A methionine on a loop, flanked by an asparagine and an aspartate, is the landmark of this site on an AraC effector-binding domain-containing protein.

The target sequence: MPRISDIAIIEVPEQATAVIKTTTRVQDLPLLIGQSYSAIAAYLKKHDAWMTDIPFAAYHNMDMQNLQVEIGFPVAKALPAHETIQAGSIPAGKIAFCMYLGPYQQVEPVYKEMMRWIEDNGYAIAGPAYEYYYNGPGFPEEQFLTRIVFPVQKK

The starting antibody Fv: VH: QVQLVQSGAEVKKPGASVKVSCKASGYSFNRASMNWVRQAPRQGLEWMGMIDLVTGNARYAQKFKDRVTMTRDTSTSTVYMELSSLRSEDTAVYYCARIILYAMSPGRSEYWGQGTLVTVSS VL: DIVMTQTPLSLSVTPGQPASISCRSSESLDHDDGVTLLYWYLHKPGQPPQLLIYLVSNRYSGVPDRFSGSGSGTDFTLKISRVEAEDVGVYYCMQLHSKDPTFGGGTKVEIK

Predicted starting complex, target first:
């Protein structure tokens, strides 16, 4: 039961974010994400700001020993920089997305299906993969719910 | 299904260069890294380097860093590995590969090209 | 670079009998919060290398359950519970713990 939704394309507006952009080894990613979300959550509270969607990680390259990641929260508007936290955005345009239920280490078949579906439907991937995490540690791994998003453009 | 199809065998003289191509078909080209691995006769597998297909940035094994260049052409879904100043010990089968990395990363399917024999002889 | 040392260099195995291949790294591949990036490949003549085991102990898709991997720290083992004719080839361990992956020297498995 890896993919639990249809793959769909929608048009989205530009989305302001509060983010940490950094480089990591893939094996260090769980700790980095946890620390980053804690830091950004505290920062938002201090600025009386609210997340407008669940937290995400975006993957900007594929060198897993120098992985360029963007970790953050969607927000209503740009906020001032603070230490490693900075204003970011998710570009407007078309996205392909679906829902995955299961352990993070078993997500590959969904990515394979999505990339095949995007190509078969006449689109090209136009940006980094975004993973939005509805839940995480504290739940059984088989109950982790993840929204997987690719920016796309018509070929 | 993803396939990696490499260019044909080459015979080269010492001091020359060779450029091996690796053409991807299917759905994986833009969202992967591509590794190059070789095996010389009666020797083991040896990693030469990788290119990040998203950024075009390459990273090379210390042994090869002064003689190897890896590039990509996104319009043709092709990766290239060029090895210069060839020596007889560079005689090997050269493979392109998309190597799996697990846990919290996209693109964990593993694919290997069929290999390209490069023979360096006087 | 992390040096990966395999033993034995070769095995001659009666069909149906078990085989065990050891791989030792020059430094620990352990990680506090993560997985151990240790892999096993089979390289048959005339074919590209085939992934068997990823992350120490996970069988890759389509790999028979007679293959198993184990280990931690610097010591890792690939076991074949019953060697079959199609298992002939050279087995390699590989690490991705450091920035530059390295392979072991290989273990040739033959049927006697």
């Amino acid at each position: 039961m890896p993919r639990i939704s249809d793959i769909a394309i929608i048009e989205v507006p530009e989305q302001a974010t509060a983010v940490i952009k950094t480089t990591t080894r893939v094996q260090d990613l769980p700790l980095l994400i946890g620390q980053s979300y804690s830091a950004i959550a505290a920062y938002l509270k201090k600025h009386d700001a609210w997340m407008t969607d669940i937290p995400f990680a975006a993957y900007h390259n594929m060198d897993m020993q120098n992985l360029q990641v963007e970790i953050g929260f969607p927000v209503a508007k740009a906020l001032p920089a603070h230490e490693t936290i900075q204003a970011g955005s998710i570009p407007a345009g078309k996205i392909a997305f679906c829902m995955y239920l299961g352990p993070y280490q078993q997500v590959e078949p969904v990515y394979k299906e999505m990339m095949r579906w995007i190509e078969d439907n006449g689109y090209a991937i136009a940006g980094p993969a975004y993973e939005y995490y509805y839940n995480g540690p504290g739940f059984p791994e088989e109950q982790f719910l993840t929204r997987i998003v690719f920016p796309v453009q018509k070929k | 299904q993803v396939q990696l199809v490499q260019s044909g065998a080459e015979v080269k003289k010492p001091g020359a260069s060779v450029k091996v191509s690796c053409k991807a078909s299917g759905y994986s080209f833009n969202r992967a890294s591509m590794n190059w691995v070789r095996q010389a006769p009666r020797q083991g597998l040896e990693w030469m380097g990788m290119i990040d297909l998203v950024t075009g940035n390459a990273r090379y094994a210390q042994k090869f860093k002064d003689r190897v260049t890896m590039t990509r052409d996104t319009s043709t879904s092709t990766v290239y590995m060029e090895l210069s100043s060839l020596r007889s010990e560079d005689t090997a089968v050269y493979y392109c590969a998309r190597i799996i990395l697990y846990a919290m990363s996209p693109g964990r399917s593993e694919y290997w090209g069929q290999g390209t024999l490069v023979t360096v002889s006087s | 670079d992390i040096v990966m040392t395999q033993t034995p260099l070769s095995l001659s195995v009666t069909p149906g009998q078990p085989a065990s291949i050891s791989c030792r790294s020059s430094e620990s591949l352990d990680h506090d919060d993560g997985v151990t990036l240790l892999y096993w490949y089979l390289h048959k003549p005339g074919q590209p290398p085939q992934l068997l085991i990823y992350l120490v102990s996970n069988r890759y898709s389509g790999v028979p359950d007679r293959f198993s991997g184990s280990g931690s720290g610097t010591d890792f083992t690939l076991k074949i519970s019953r060697v079959e004719a199609e298992d002939v080839g050279v087995y390699y361990c590989m690490q991705l713990h450091s920035k530059d992956p390295t392979f072991g020297g290989g273990t040739k498995v033959e049927i006697k």

That methionine is Met62. Antibody residues carry HC or LC for heavy or light chain, unprefixed residues belong to the target, and numbering is sequential along each chain. All structures and binding effects here come from calculation rather than experiment.

## Trial 1: HC 31 and 50

What do HC R31M and HC M50H do together? Predicted affinity falls steeply. Beforehand, HC Arg31 lies against Met115 and Phe150, and HC Met50 against Asp63. The variant cannot be placed reliably, so contacts offer no diagnosis, and the starting antibody remains the working design.

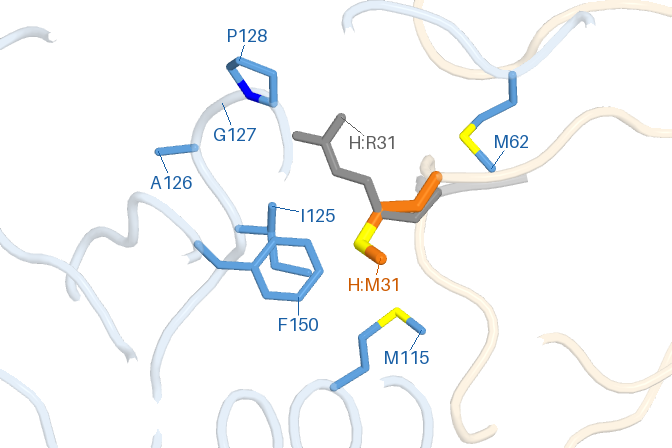
HC R31M is overlaid on the earlier pose, old side chain gray and new orange, with target residues including Met115 and Phe150 in blue. Here and below, any dashes link polar atoms that lie close in one sampled model; a bond that most other predictions lack is treated as absent in the text.

## Trial 2: HC 108

How does HC R108Y fare? It is computed to be favorable and is kept. The arginine rests on Glu108, whereas the tyrosine meets Met64, a good nonpolar partner for a ring. The pose also shifts, bringing HC Tyr102 onto Tyr111 and HC Met104 onto Ile33 and Tyr133, so the benefit may be partly indirect.

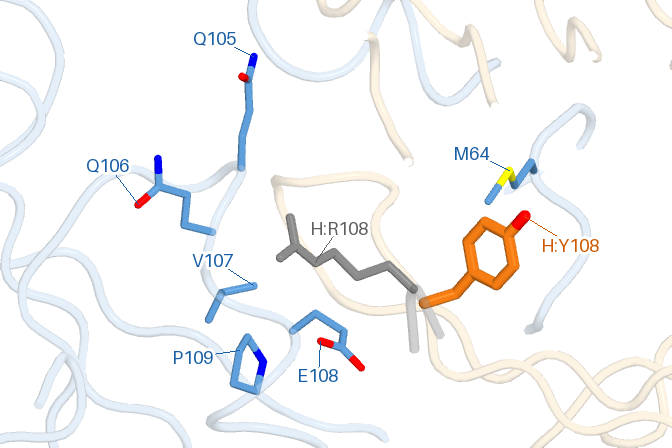
HC R108Y is shown with Met64 and Glu108.

## Trial 3: HC 26 and 33

What follows from HC G26A with HC S33Y? Predicted affinity falls sharply, and no dependable pose emerges. In the working design, HC Gly26 has no lasting target contact and HC Ser33 touches Met62. A tyrosine might crowd that loop, but the alanine could also be responsible.

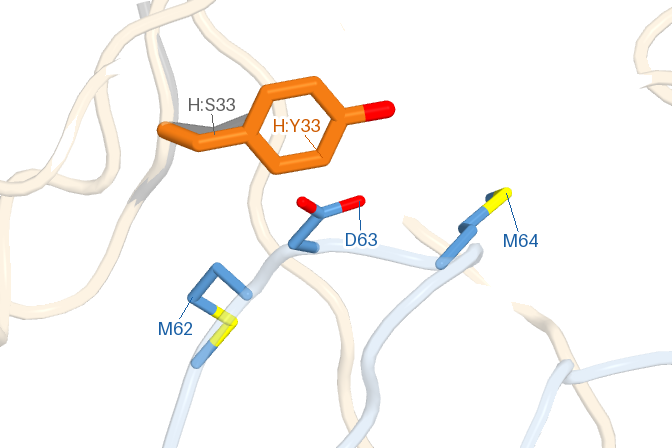
HC S33Y is overlaid on the earlier pose beside Met62, Asp63 and Met64.

## Trial 4: HC 31 and LC 98

What about HC R31Y with LC S98T? Predicted affinity rises, and both are carried forward. The tyrosine lies along Ile125 through Pro128, a stretch the arginine only grazes, while LC 98 stays marginal to Gln65. Broader ring packing is a plausible cause, though the two mutations are not separated.

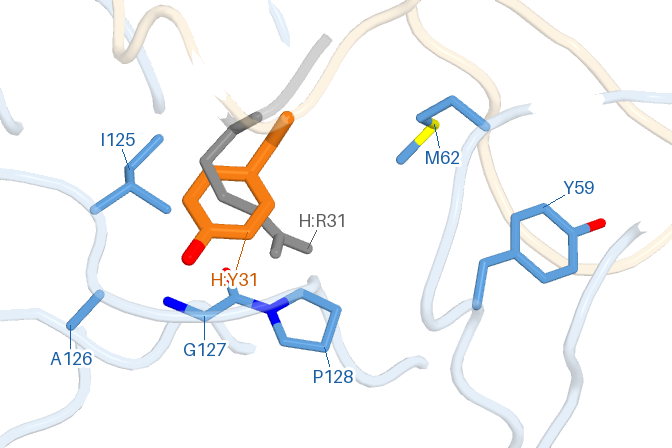
HC R31Y appears with Ile125, Ala126, Gly127 and Pro128.

## Trial 5: HC 104 and LC 96

Do HC M104R and LC L96A make a difference? Predicted affinity holds about level, so the working design stands. The arginine keeps the methionine's contacts with Ile33, Tyr104 and Tyr133, probably through its long carbon stem. LC Ala96 retains the backbone hydrogen bond to Gln65 but loses Met64, which LC Leu37 picks up.

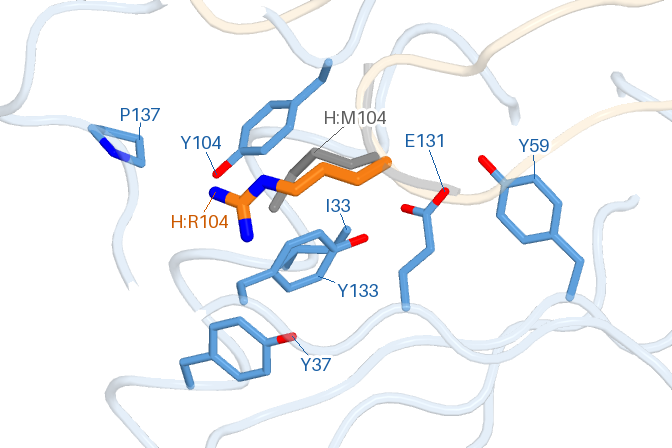
HC M104R is drawn among Ile33, Tyr104 and Tyr133.

## Trial 6: HC 107

What is the effect of HC G107S? It is computed to be unfavorable. Neither residue touches the target steadily, but neighbors rearrange: HC Ile100 trades Met115 for Glu108, and HC Leu101 leaves Tyr59. Glycine may permit a loop shape that serine disfavors.

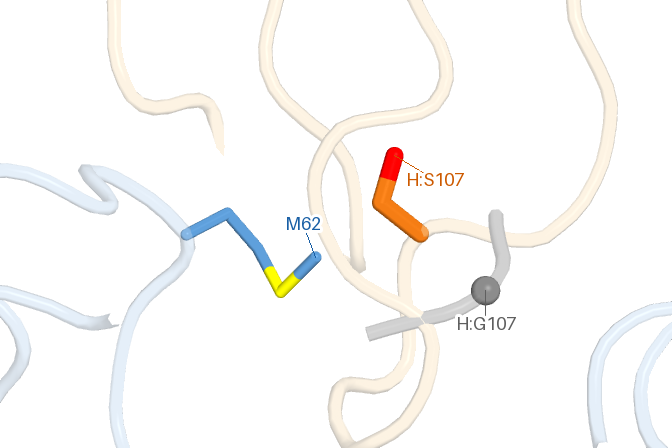
HC G107S is shown with Met62, the old binder overlaid on the new pose.

## Trial 7: HC 31, HC 103 and LC 35

How do HC Y31M, HC A103L and LC V35N combine? They are computed to be roughly neutral and are not kept. HC Leu103 adds Ala57, Ala58 and Tyr59, while HC Met31 retains only Pro128. LC Asn35 abandons Gln27 and Pro30 for a hydrogen bond to Gln105. Gains and losses may cancel.

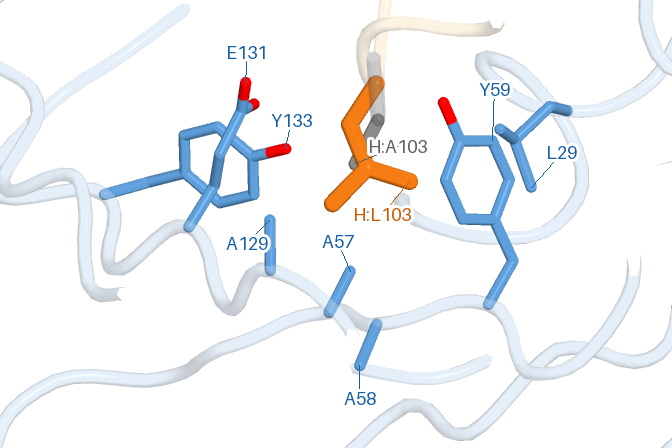
HC A103L appears with Ala57, Ala58, Tyr59 and Glu131.

## Trial 8: HC 103, HC 104 and LC 35

What comes of HC A103P, HC M104R and LC V35R? Predicted affinity rises, and all three join the working design. HC Pro103 adds Tyr59 to its Glu131 contact and may stiffen the loop. HC Arg104 keeps the methionine's packing but loses the backbone bond to Tyr59. LC Arg35 hydrogen-bonds to the Val26 backbone, replacing a backbone bond to Gln27. No single mutation can take the credit.

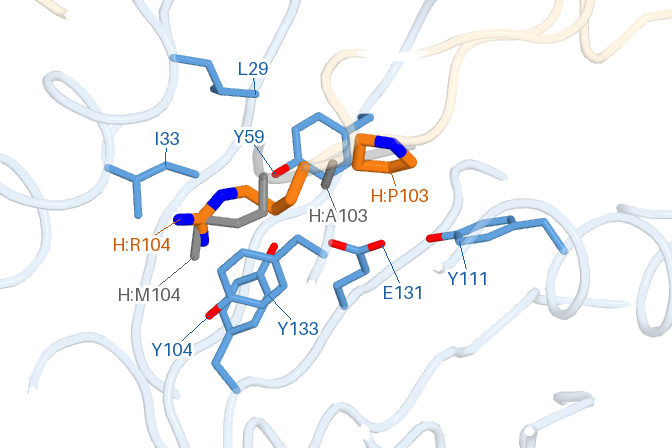
HC M104R and HC A103P are shown with Ile33, Tyr59, Tyr104, Glu131 and Tyr133.

## Trial 9: HC 50, HC 104 and LC 31

Where do HC M50H, HC R104Y and LC H31Y lead? The set is computed to be strongly unfavorable. Each position keeps its partners, and HC Tyr104 even adds Leu29 and Pro30. However, HC Asp52 loses hydrogen bonds to Asn61 and the Asp63 backbone. The nearby histidine, also present in trial 1, is a suspect.

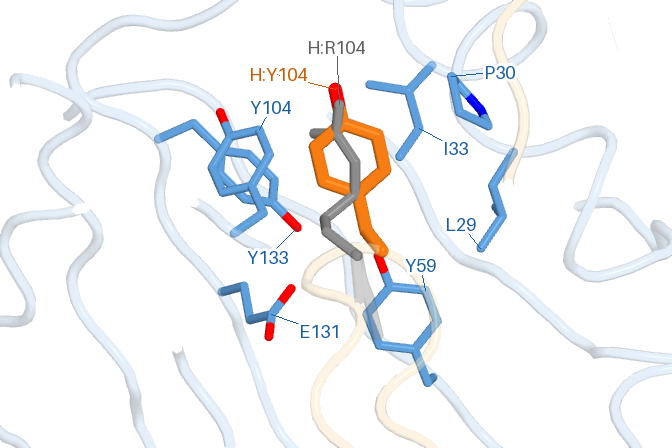
HC R104Y is drawn with Leu29, Pro30, Ile33, Tyr104 and Tyr133.

## Trial 10: HC 104, HC 105 and LC 35

What if HC R104Y comes with HC S105N and LC R35T? Predicted affinity falls. HC Tyr104 adds Pro30 and HC Asn105 stays on Gln105, but the short LC Thr35 loses the Val26 bond and only brushes Pro30. HC Tyr31 also slips off Met62, Met115 and Phe150, which may contribute.

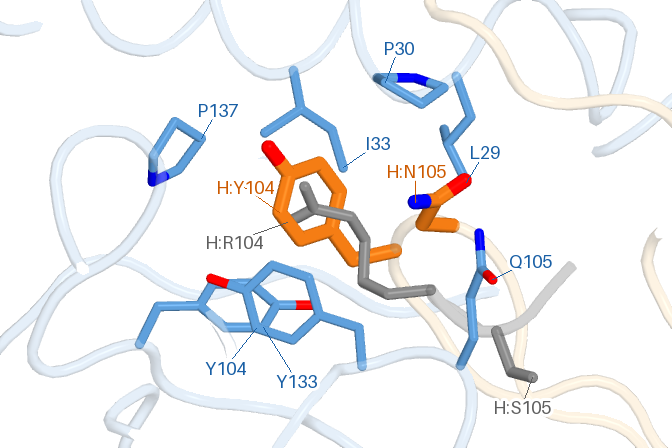
HC R104Y and HC S105N appear with Pro30, Ile33, Tyr104 and Gln105.

## Trial 11: HC 55 and LC 35

How does HC T55Y do alongside LC R35L? The pair is computed to be unfavorable. The tyrosine firms up marginal contacts, resting on Asn61 and hydrogen-bonding to Gln68. The leucine swaps the Val26 bond for a backbone bond to Gln27, and HC Tyr31 again leaves its nonpolar partners, perhaps outweighing the gains.

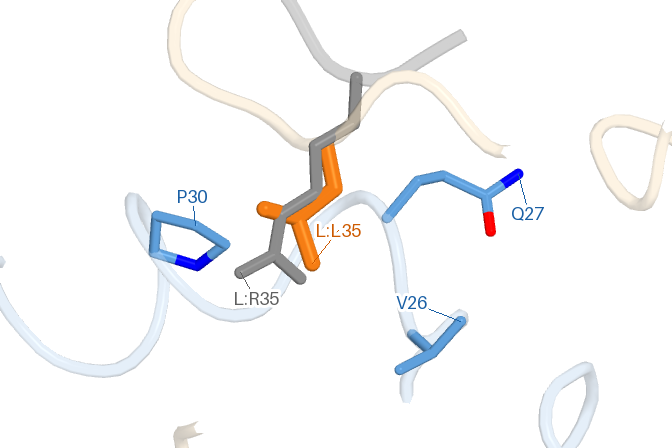
LC R35L is shown with Val26, Gln27 and Pro30.

## Trial 12: HC 50 and 52

What happens with HC M50K and HC D52L? Predicted affinity falls a long way, with no trustworthy pose. HC Asp52 hydrogen-bonds to Asn61 and the backbone of Met62 and Asp63, which a leucine side chain cannot do. Any attraction between lysine and Asp63 fails to compensate, and losing HC Met50 may itself be costly.

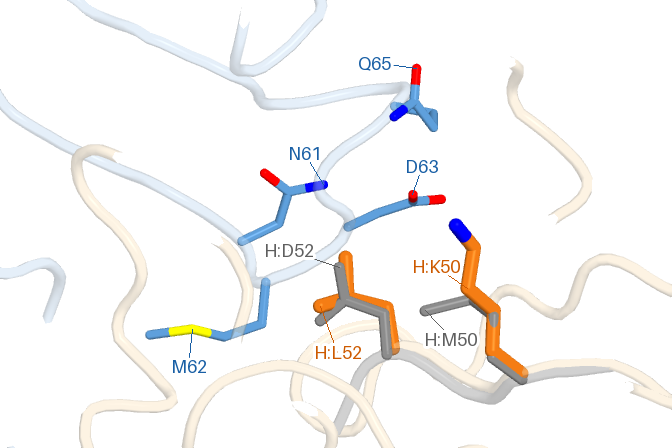
HC D52L and HC M50K are overlaid on the earlier pose beside Asn61, Met62 and Asp63.

## Trial 13: HC 31 and LC 35

What do HC Y31F and LC R35P bring? Predicted affinity is about unchanged, and neither is adopted. The ring moves from Met62, Met115, Ala129 and Phe150 to Ile125 through Gly127. The proline keeps Gln27 and Pro30 without the Val26 bond. Similar losses therefore cannot fully explain trials 10 and 11.

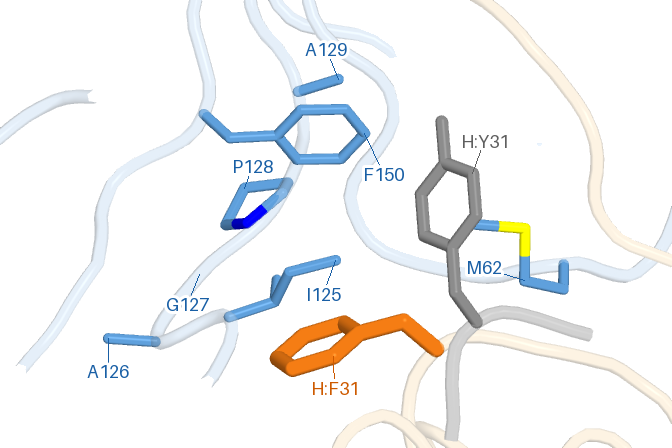
HC Y31F is drawn with Met62, Ile125, Gly127 and Phe150.

## Trial 14: HC 59, HC 102 and LC 98

How do HC R59K, HC Y102M and LC T98S turn out? Together they are computed to be unfavorable. The lysine preserves the Asp63 salt bridge, the methionine keeps Glu108 and Tyr111 while adding Val107, and LC 98 still skims Gln65. These contacts leave the result unexplained, although elsewhere HC Tyr31 loses Met115 and Phe150.

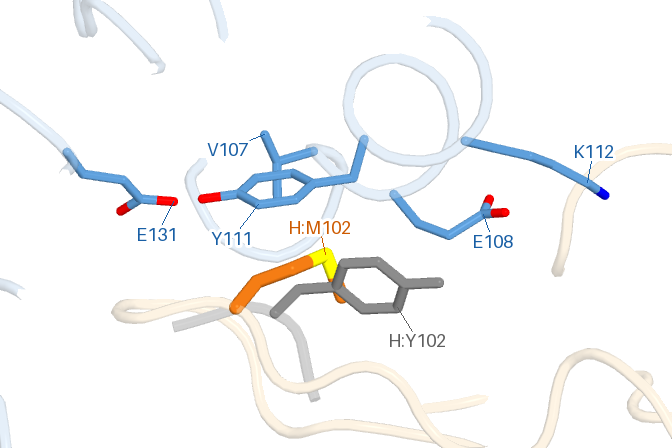
HC Y102M appears with Val107, Glu108 and Tyr111.

## Trial 15: HC 32 and 54

What results from HC A32G with HC V54I? Predicted affinity rises, and both are retained. The larger isoleucine adds His60 to Asn61 and Met62, while HC 32 stays at the fringe of Met62. HC Ser28 and HC Asn30 gain hydrogen bonds to the Ile125 backbone, possibly offsetting those HC Asp52 loses to Asn61 and Asp63.

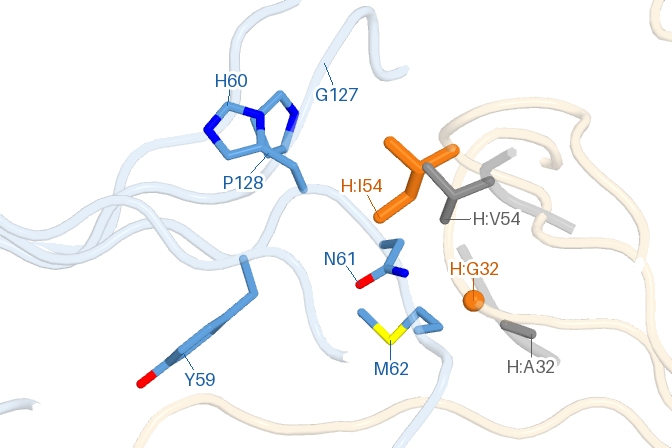
HC V54I and HC A32G are shown with His60, Asn61 and Met62.

## Trial 16: HC 104

What does HC R104Y do alone? Predicted affinity falls. Both side chains touch Ile33, Tyr104 and Tyr133, so the contacts give no reason. Since methionine also seems tolerated, a flexible chain may fit here better than a rigid ring.

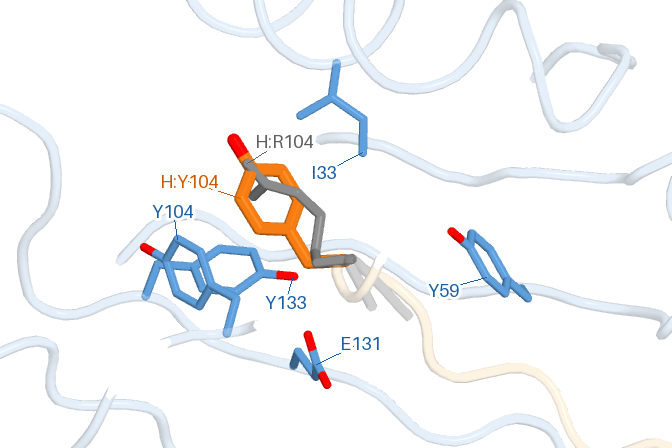
HC R104Y is drawn among Ile33, Tyr59, Tyr104 and Tyr133.

## Trial 17: HC 106 and LC 31

How does HC P106A fare with LC H31G? The pair is computed to be favorable and is kept. HC 106 moves from Gln105 to Val26, a nonpolar match for alanine. The glycine gives up the histidine's hydrogen bonds to Arg25 and Asp28. Freer loops may settle better, but the contacts do not establish why.

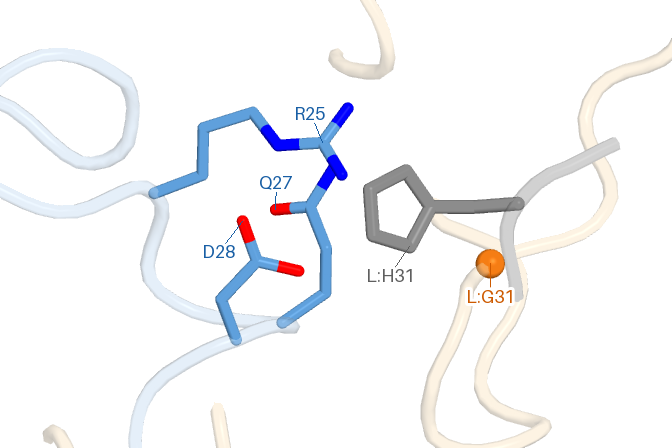
LC H31G appears with Arg25, Gln27 and Asp28.

## What the target wants

The best design overall, with predicted affinity far above the start: VH: QVQLVQSGAEVKKPGASVKVSCKASGYSFNYGSMNWVRQAPRQGLEWMGMIDLITGNARYAQKFKDRVTMTRDTSTSTVYMELSSLRSEDTAVYYCARIILYPRSAGYSEYWGQGTLVTVSS VL: DIVMTQTPLSLSVTPGQPASISCRSSESLDGDDGRTLLYWYLHKPGQPPQLLIYLVSNRYSGVPDRFSGSGSGTDFTLKISRVEAEDVGVYYCMQLHTKDPTFGGGTKVEIK

It carries HC R31Y, A32G, V54I, A103P, M104R, P106A and R108Y, plus LC H31G, V35R and S98T, and its interface is modelled with confidence.

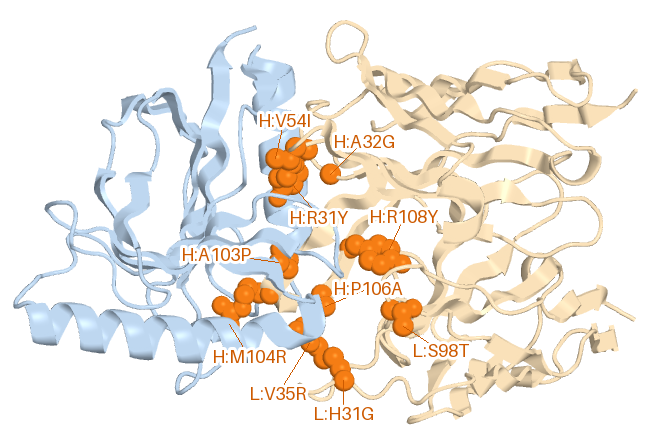
The final complex shows the target in pale blue and the binder in pale orange, with changed side chains as orange spheres.

Around the Asn61 to Met64 loop, the predictions favor methionine at HC 50, a hydrogen-bonding aspartate at HC 52, a branched nonpolar residue at HC 54, arginine at HC 59 facing Asp63, and tyrosine at HC 108. Only that tyrosine is shown to help on its own.

Elsewhere they favor an aromatic ring at HC 31 near Ile125 and Phe150, tyrosine at HC 102 against Tyr111, and a long, flexible chain at HC 104 among Ile33, Tyr104 and Tyr133. Proline at HC 103 and arginine at LC 35 suit the best design, though both positions accept alternatives in some combinations.

The predictions argue against tyrosine at HC 104 and serine at HC 107. They also urge caution at HC 33, 50 and 52: every steep fall in predicted affinity involves a mutation in that group beside the Met62 loop, though always alongside other changes.